The binder covered a mostly helical surface of a bacterial DUF6966 domain-containing protein, where hydrophobic side chains lay among basic and acidic ones and a helix gave way to a loop.

Target sequence: MTKFSNNQSEPSNWEEQLELLQGYTLELQSLAREMVTLLRAHNESNWEQIYSNFAQAIGNSKSNRQRLKAIDYIHSIYGGMGSWNDFYLLALGEAEKQRMSLGIAIYNLANKTKTQILTGPEEPKRSLWEKLKGKLS

Starting sequence of the 70-residue minibinder: PRRLTDAEYREEVRRHLEFLRAAARIVRSDPGVPEEIKAQLRGMASSAERLARIFGMDVSEFPSLRRALA

All structures and binding effects described here were computed from models, and none was measured. Each mutant was compared with the parent sequence, meaning the best design up to that point.

The first mutant changed binder Arg50 to Ala and Ile54 to Met, both in helix 2. Arg50 had formed a salt bridge with target Glu122 and hydrogen bonds to the backbone of Ile117, Leu118 and Gly120, while Ile54 had rested against target Asn64, Arg65 and Leu68. The mutant was predicted to bind far more loosely. It had no reliable docked structure. Alanine cannot replace arginine's polar contacts, although either change could have contributed.

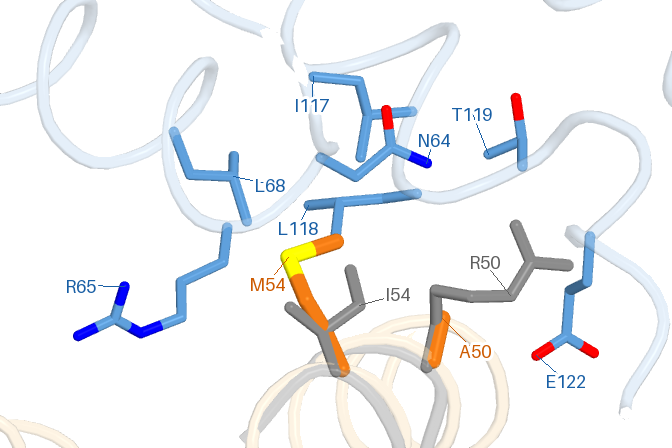
Arg50 to Ala and Ile54 to Met on the parent's pose, with old side chains gray, new ones orange, and target residues, including Arg65, Leu118 and Glu122, blue. These views use one predicted model apiece and draw its polar contacts as dashes; the text follows the consensus of the predictions, so the two can differ.

Ile54 to Met was also paired with Pro1 to Asp, in the binder's N-terminal loop, where the proline had touched target Ile50, Tyr73 and Ile77. Following these changes, the complex showed severely impaired binding in the prediction. Its geometry was uncertain. A carboxylate probably suits that hydrophobic patch poorly, but its effect could not be separated from that of the methionine.

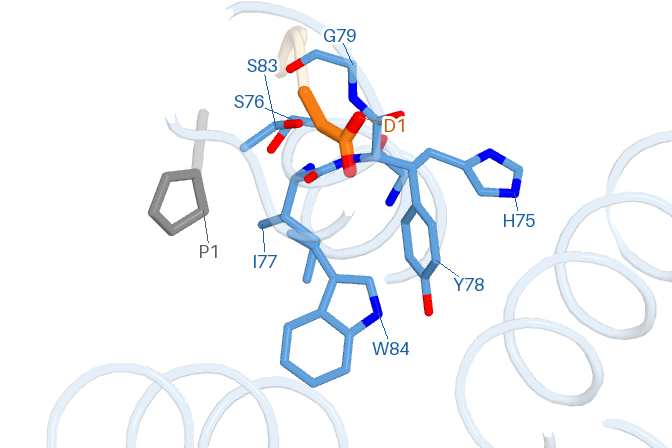
Pro1 to Asp on the parent's pose, near target Ser76, Ile77 and Trp84.

Binder Arg50, the partner of target Glu122 and the nearby backbone, was next changed to Trp alone. With the parent sequence as the baseline, this greatly lowered predicted affinity. The mutant could not be placed with confidence. An indole offers bulk, but presumably could not stand in for the charge and hydrogen-bond donors of a guanidinium group.

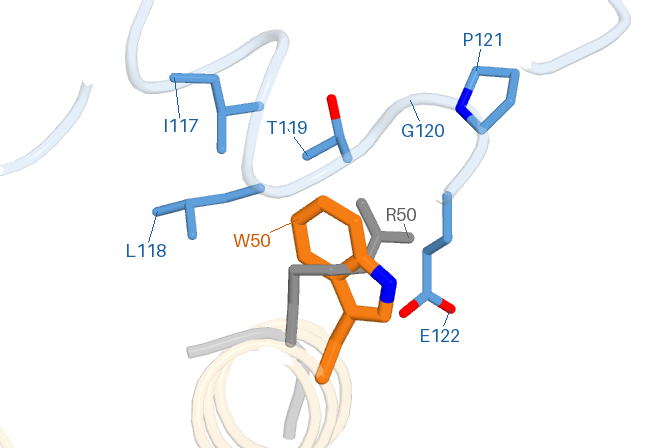
Arg50 to Trp on the parent's pose, beside target residues Ile117 through Glu122.

In binder helix 1, Asp6 was changed to Arg. The aspartate had formed salt bridges with target Arg65 and Lys69. This mutant was expected to hold the target much more loosely. No dependable complex emerged, plausibly because the charge reversal turned attraction into repulsion.

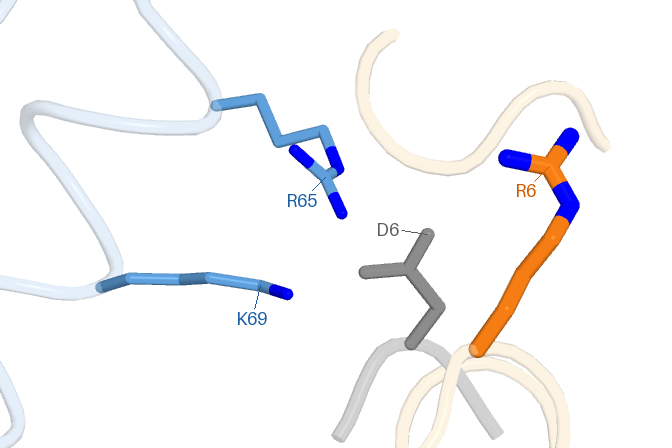
Asp6 to Arg on the parent's pose, with target Arg65 and Lys69.

Changing binder Pro1 to Asn replaced the ring that lay against target Ile50, Tyr73 and Ile77. Afterward, modelled binding was greatly impaired. New contacts could not be assigned, but the result suggested that even an uncharged polar residue was a poor substitute for the rigid, nonpolar proline.

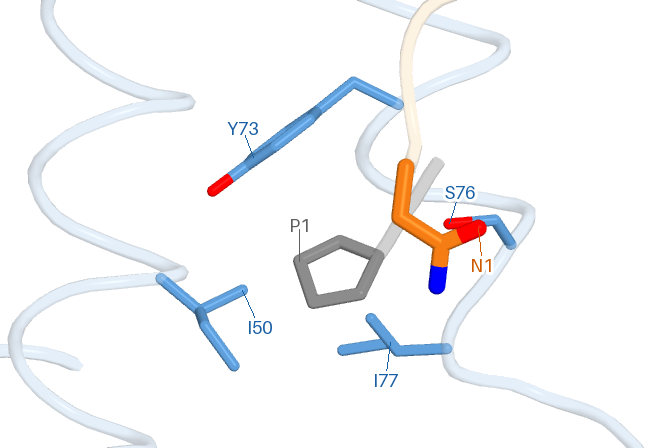
Pro1 to Asn on the parent's pose, with target Ile50, Tyr73, Ser76 and Ile77.

Leu51, which leaned from binder helix 2 onto target Leu118, was changed to Asp. Relative to the parent sequence, computed affinity fell steeply. The binding mode was unresolved. Aspartate is costly to shield from water and forms helices poorly, and either property might explain the loss.

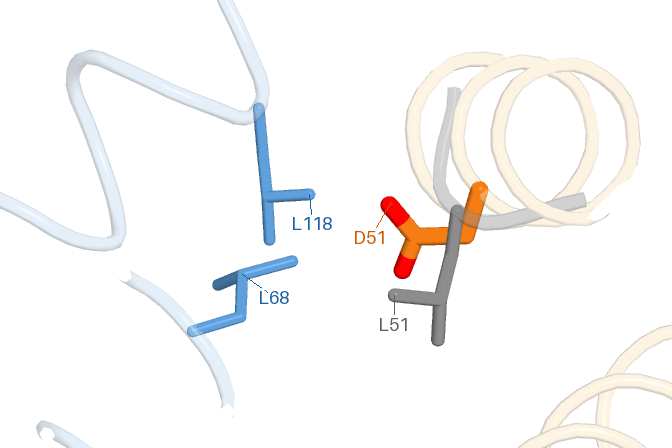
Leu51 to Asp on the parent's pose, with target Leu68 and Leu118.

Binder Asp6 was then changed to Leu, placing a neutral side chain where the acid had paired with target Arg65 and Lys69. The mutant was predicted to bind much more weakly. It gave no trustworthy arrangement. Since leucine adds no positive charge, losing the carboxylate appeared to be damaging in itself.

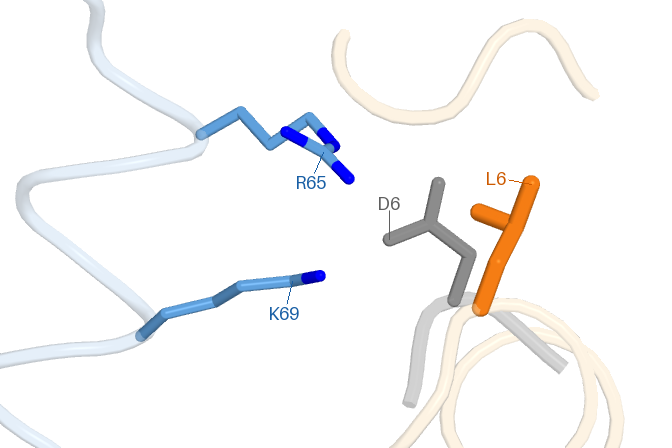
Asp6 to Leu on the parent's pose, with target Arg65 and Lys69.

Another mutant combined binder Arg3 to Met with Ile54 to Gln. Arg3, in the N-terminal loop, had lain against target Tyr73, and Ile54 against target Asn64, Arg65 and Leu68. Following the pair of changes, computed binding was far poorer. The interface could not be defined. Glutamine may have been too polar to replace isoleucine, but neither change was tested alone.

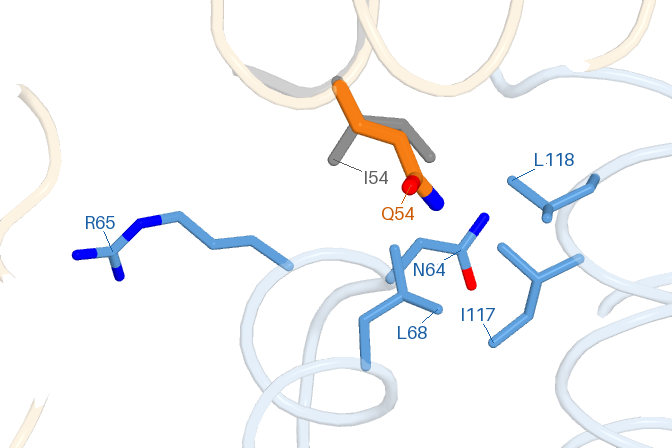
Ile54 to Gln on the parent's pose, with target residues including Asn64, Arg65 and Leu68.

Tyr9 in binder helix 1 was changed to Arg. It had packed against target Lys69 and Asp72 and hydrogen-bonded to the latter. Against the parent sequence, the change sharply lowered predicted affinity. No convincing placement was found. Although arginine could in principle pair with Asp72, it removed an aromatic surface and probably brought positive charge close to Lys69.

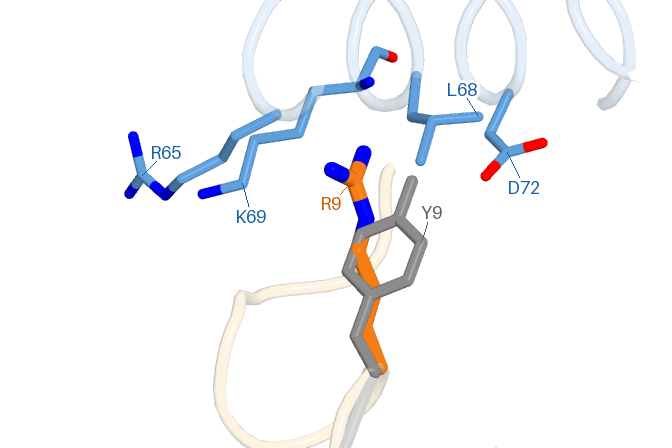
Tyr9 to Arg on the parent's pose, with target Arg65, Leu68, Lys69 and Asp72.

Its neighbor in the binder, Glu8, which had no persistent contact with the target, was changed to Asp. This mutant was predicted to bind far more tightly and became the parent sequence. Asp8 made no persistent contact either, but binder Leu4 now packed against target Asp72. The shorter side chain may have influenced how the adjacent loop settled, though the contacts did not explain so large a gain.

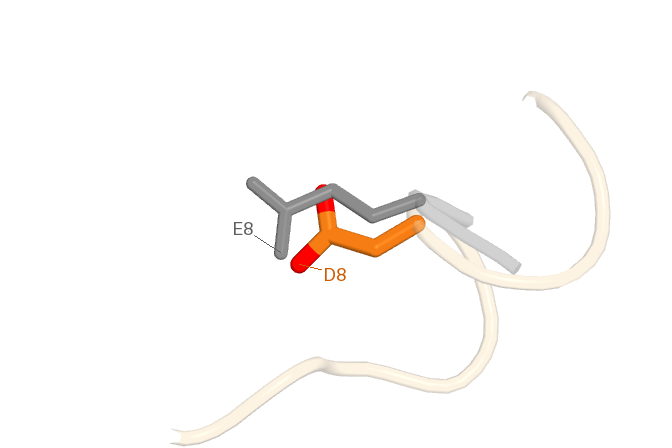
Glu8 to Asp, with no target residue near enough to be drawn.

On this background, Phe55 in binder helix 2 was changed to Leu. Its ring had rested on target Arg65. Following the change, the complex showed greatly impaired binding in the model. The chains had no well-defined fit. Leucine is hydrophobic but lacks the flat aromatic face that probably suited the arginine.

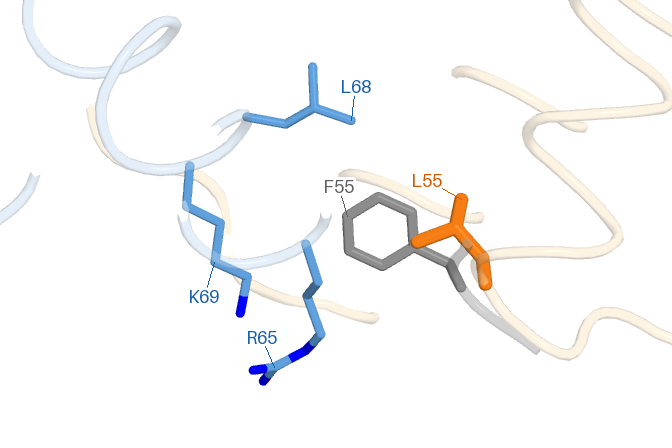
Phe55 to Leu on the parent's pose, with target Arg65, Leu68 and Lys69.

Ser47, in the same binder helix, had only grazed target Leu118 and was changed to Tyr. With the parent sequence as the baseline, this raised predicted affinity, and Tyr47 was carried forward with Asp8. The tyrosine packed against Leu118, its ring apparently covering nonpolar surface that serine could scarcely reach.

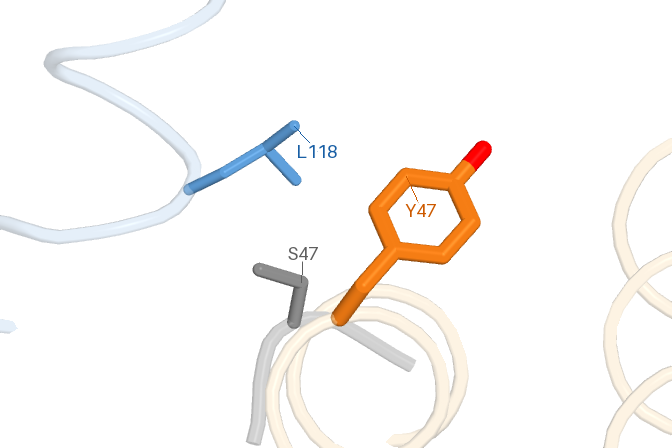
Ser47 to Tyr, beside target Leu118.

Binder Pro1 to Met and Asp6 to Glu were made together. The proline had occupied the hydrophobic patch around target Tyr73, and the aspartate had paired with target Arg65 and Lys69. The mutant was expected to bind far more loosely. Its contacts could not be established. Because nonpolar character and negative charge were respectively preserved, shape or length probably mattered at one or both positions.

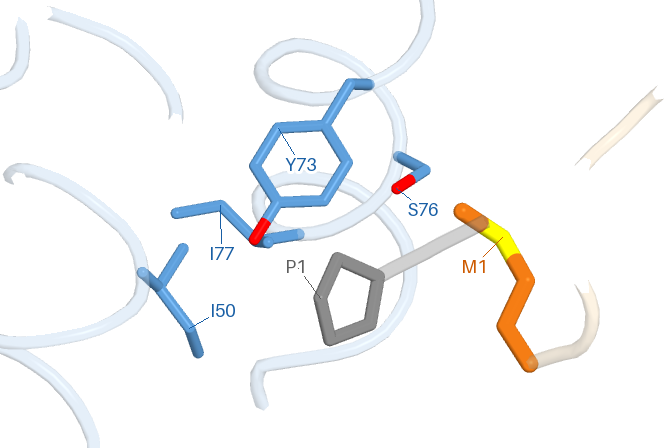
Pro1 to Met on the parent's pose, with target Ile50, Tyr73, Ser76 and Ile77.

The next mutant changed binder Leu4 to Phe and Phe55 to Trp. Leu4, in the loop, had touched target Asp72, and Phe55 had touched target Arg65. Following these changes, the complex showed improved predicted binding, and both entered the parent sequence. Phe4 stayed against Asp72, while Trp55 reached target Leu68 as well as Arg65. The broader rings may have filled the interface better, but neither could be credited alone.

Contacts also shifted elsewhere. Binder Tyr9 now packed against target Leu68 instead of Asp72, keeping its hydrogen bond to the latter, and binder Ile54 gained a backbone hydrogen bond to target Arg65. That arginine lost its salt bridge with binder Asp6 and lay near the like charge of binder Arg10, while binder Pro1 parted from target Ile77.

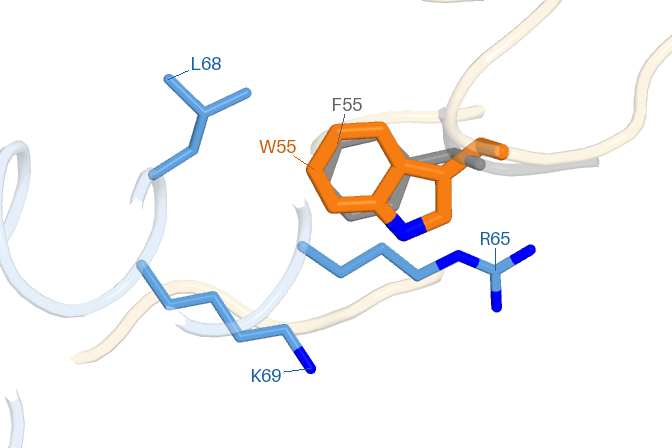
Phe55 to Trp, with target Arg65, Leu68 and Lys69.

Binder Tyr9 to Trp was then combined with Trp55 to Phe. Tyr9 had packed against target Leu68 and Lys69, with hydrogen bonds to Asp72 and the Leu68 backbone, and Trp55 had covered target Arg65 and Leu68. Compared with the parent sequence, the pair greatly lowered computed affinity. Trp9 merely rested against Asp72, and Phe55 against Arg65 and Lys69. Binder Pro1, Asp6 and Leu51 regained earlier contacts, while Ile54 lost its backbone hydrogen bond. Losing the tyrosine's hydrogen bonds was a plausible cause, although the smaller ring at position 55 may have shared in it.

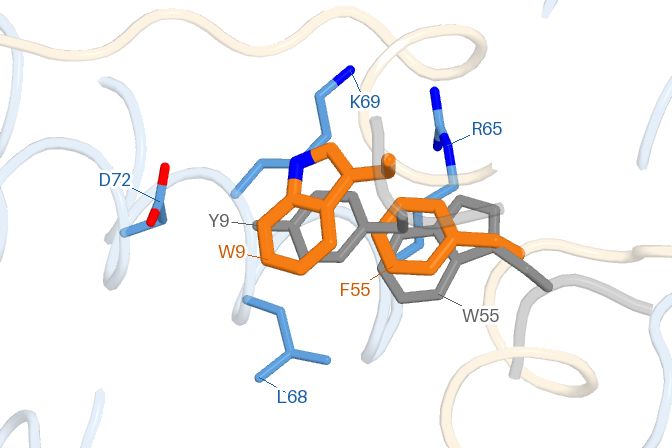
Tyr9 to Trp and Trp55 to Phe, with target Arg65, Leu68, Lys69 and Asp72.

Glu18 in binder helix 1, which made no lasting contact with the target, was changed to Ala. The mutant was predicted to bind about as tightly as the parent sequence, which was retained. Ala18 also stayed clear of the target, so the interface probably had little to gain or lose.

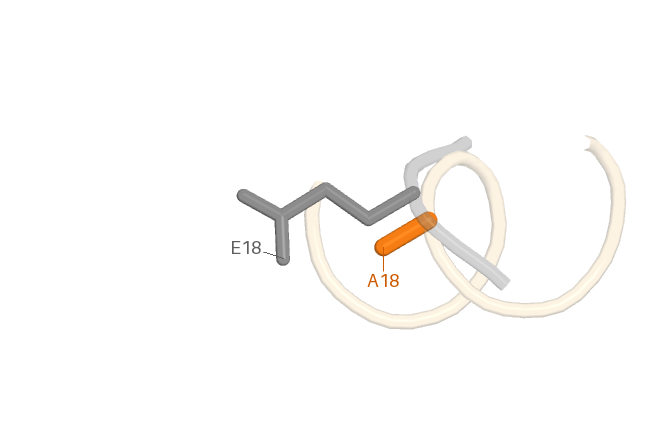
Glu18 to Ala, with no target residue near enough to be drawn.

Binder Arg50 was changed to Met. Besides its salt bridge and its hydrogen bonds to the target backbone, the arginine had lain along target Leu118, Thr119 and Glu122. With this change, modelled binding was severely impaired. No reliable complex was obtained. Methionine is also long and flexible, which suggested that arginine's charged tip was the part that mattered.

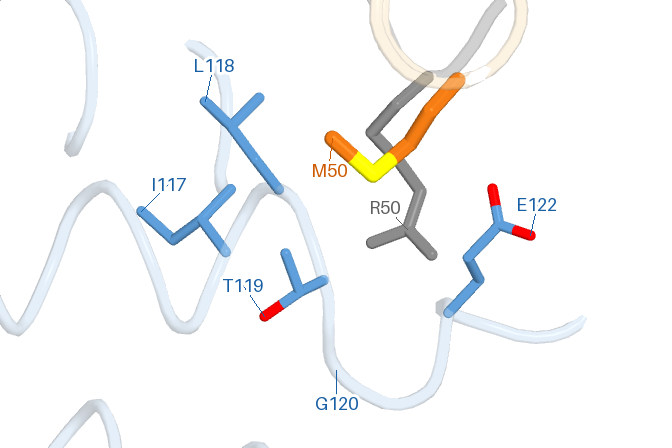
Arg50 to Met on the parent's pose, with target residues including Ile117, Leu118, Gly120 and Glu122.

Binder Trp55, lying across target Arg65 and Leu68, was changed to Tyr. Taking the parent sequence as the baseline, predicted affinity dropped greatly. The binder's position was uncertain. Ring size seemed an incomplete explanation, because phenylalanine had supported a defined interface here, so the tyrosine hydroxyl may also have been poorly accommodated.

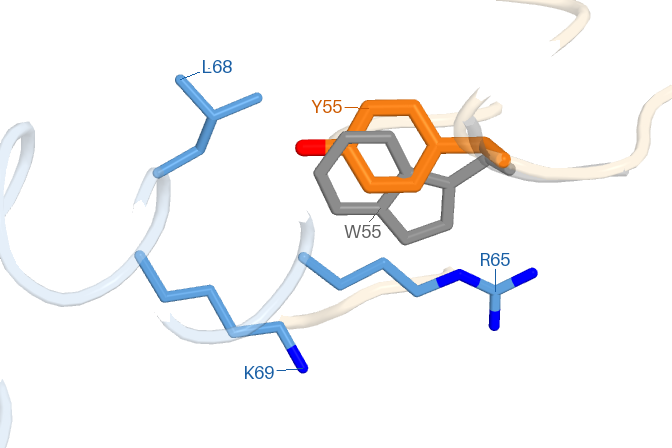
Trp55 to Tyr on the parent's pose, with target Arg65, Leu68 and Lys69.

Binder Arg2 to Gly was paired with Tyr9 to Ile. Arg2, in the loop, had made a backbone hydrogen bond to target Ser76, and Tyr9 had engaged target Leu68, Lys69 and Asp72. The mutant was predicted to bind much more loosely. It could not be docked with confidence. Glycine may have loosened the loop, and isoleucine lacks both ring and hydroxyl, but their effects were not separated.

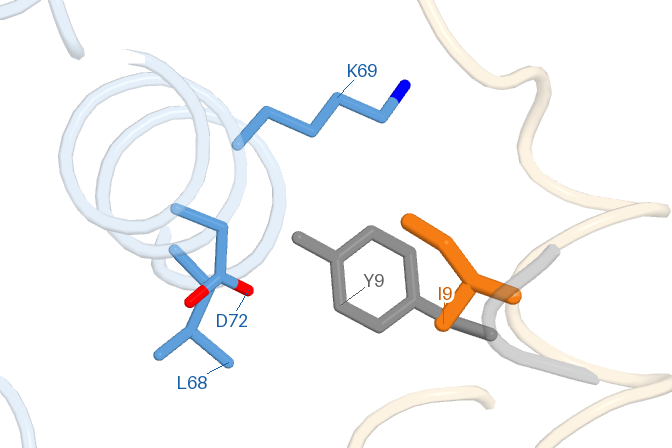
Tyr9 to Ile on the parent's pose, with target Leu68, Lys69 and Asp72.

The best design of the series carried Leu4 to Phe, Glu8 to Asp, Ser47 to Tyr and Phe55 to Trp. Its interface was modelled with confidence, and its predicted binding was far better than that of the starting sequence.

Final sequence: PRRFTDADYREEVRRHLEFLRAAARIVRSDPGVPEEIKAQLRGMASYAERLARIWGMDVSEFPSLRRALA

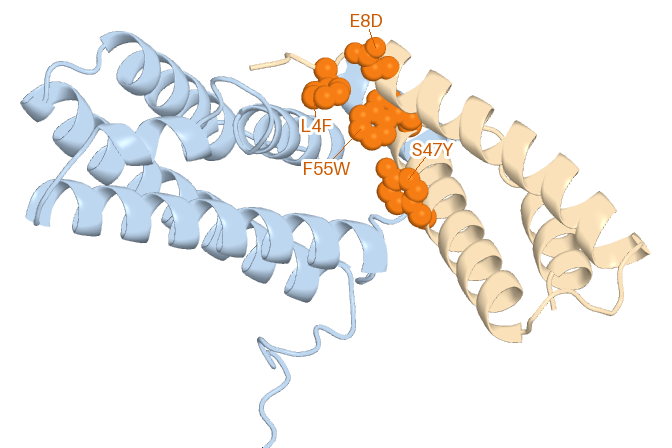
The final complex, with the target pale blue, the binder pale orange, and side chains that differ from the start shown as orange spheres.

Against this target, the predictions favored a binder with specific polar anchors: Arg50 for target Glu122 and the nearby backbone, Asp6 for target Lys69, and Tyr9 for target Leu68 and Asp72. Around these they favored close packing, with binder Pro1 against target Ile50 and Tyr73, Tyr47 against target Leu118, and Trp55, introduced together with Phe4, against target Arg65 and Leu68. They also preferred Asp to Glu at binder position 8, for reasons that remained unclear. Binder Arg2, Arg3 and Ile54 made contacts that seemed worth preserving, though none was changed alone. The changes to avoid, according to the predictions, were removing the charge at binder position 6 or 50, replacing Pro1 or Tyr9, placing an acid at position 51, and putting Leu or Tyr at position 55.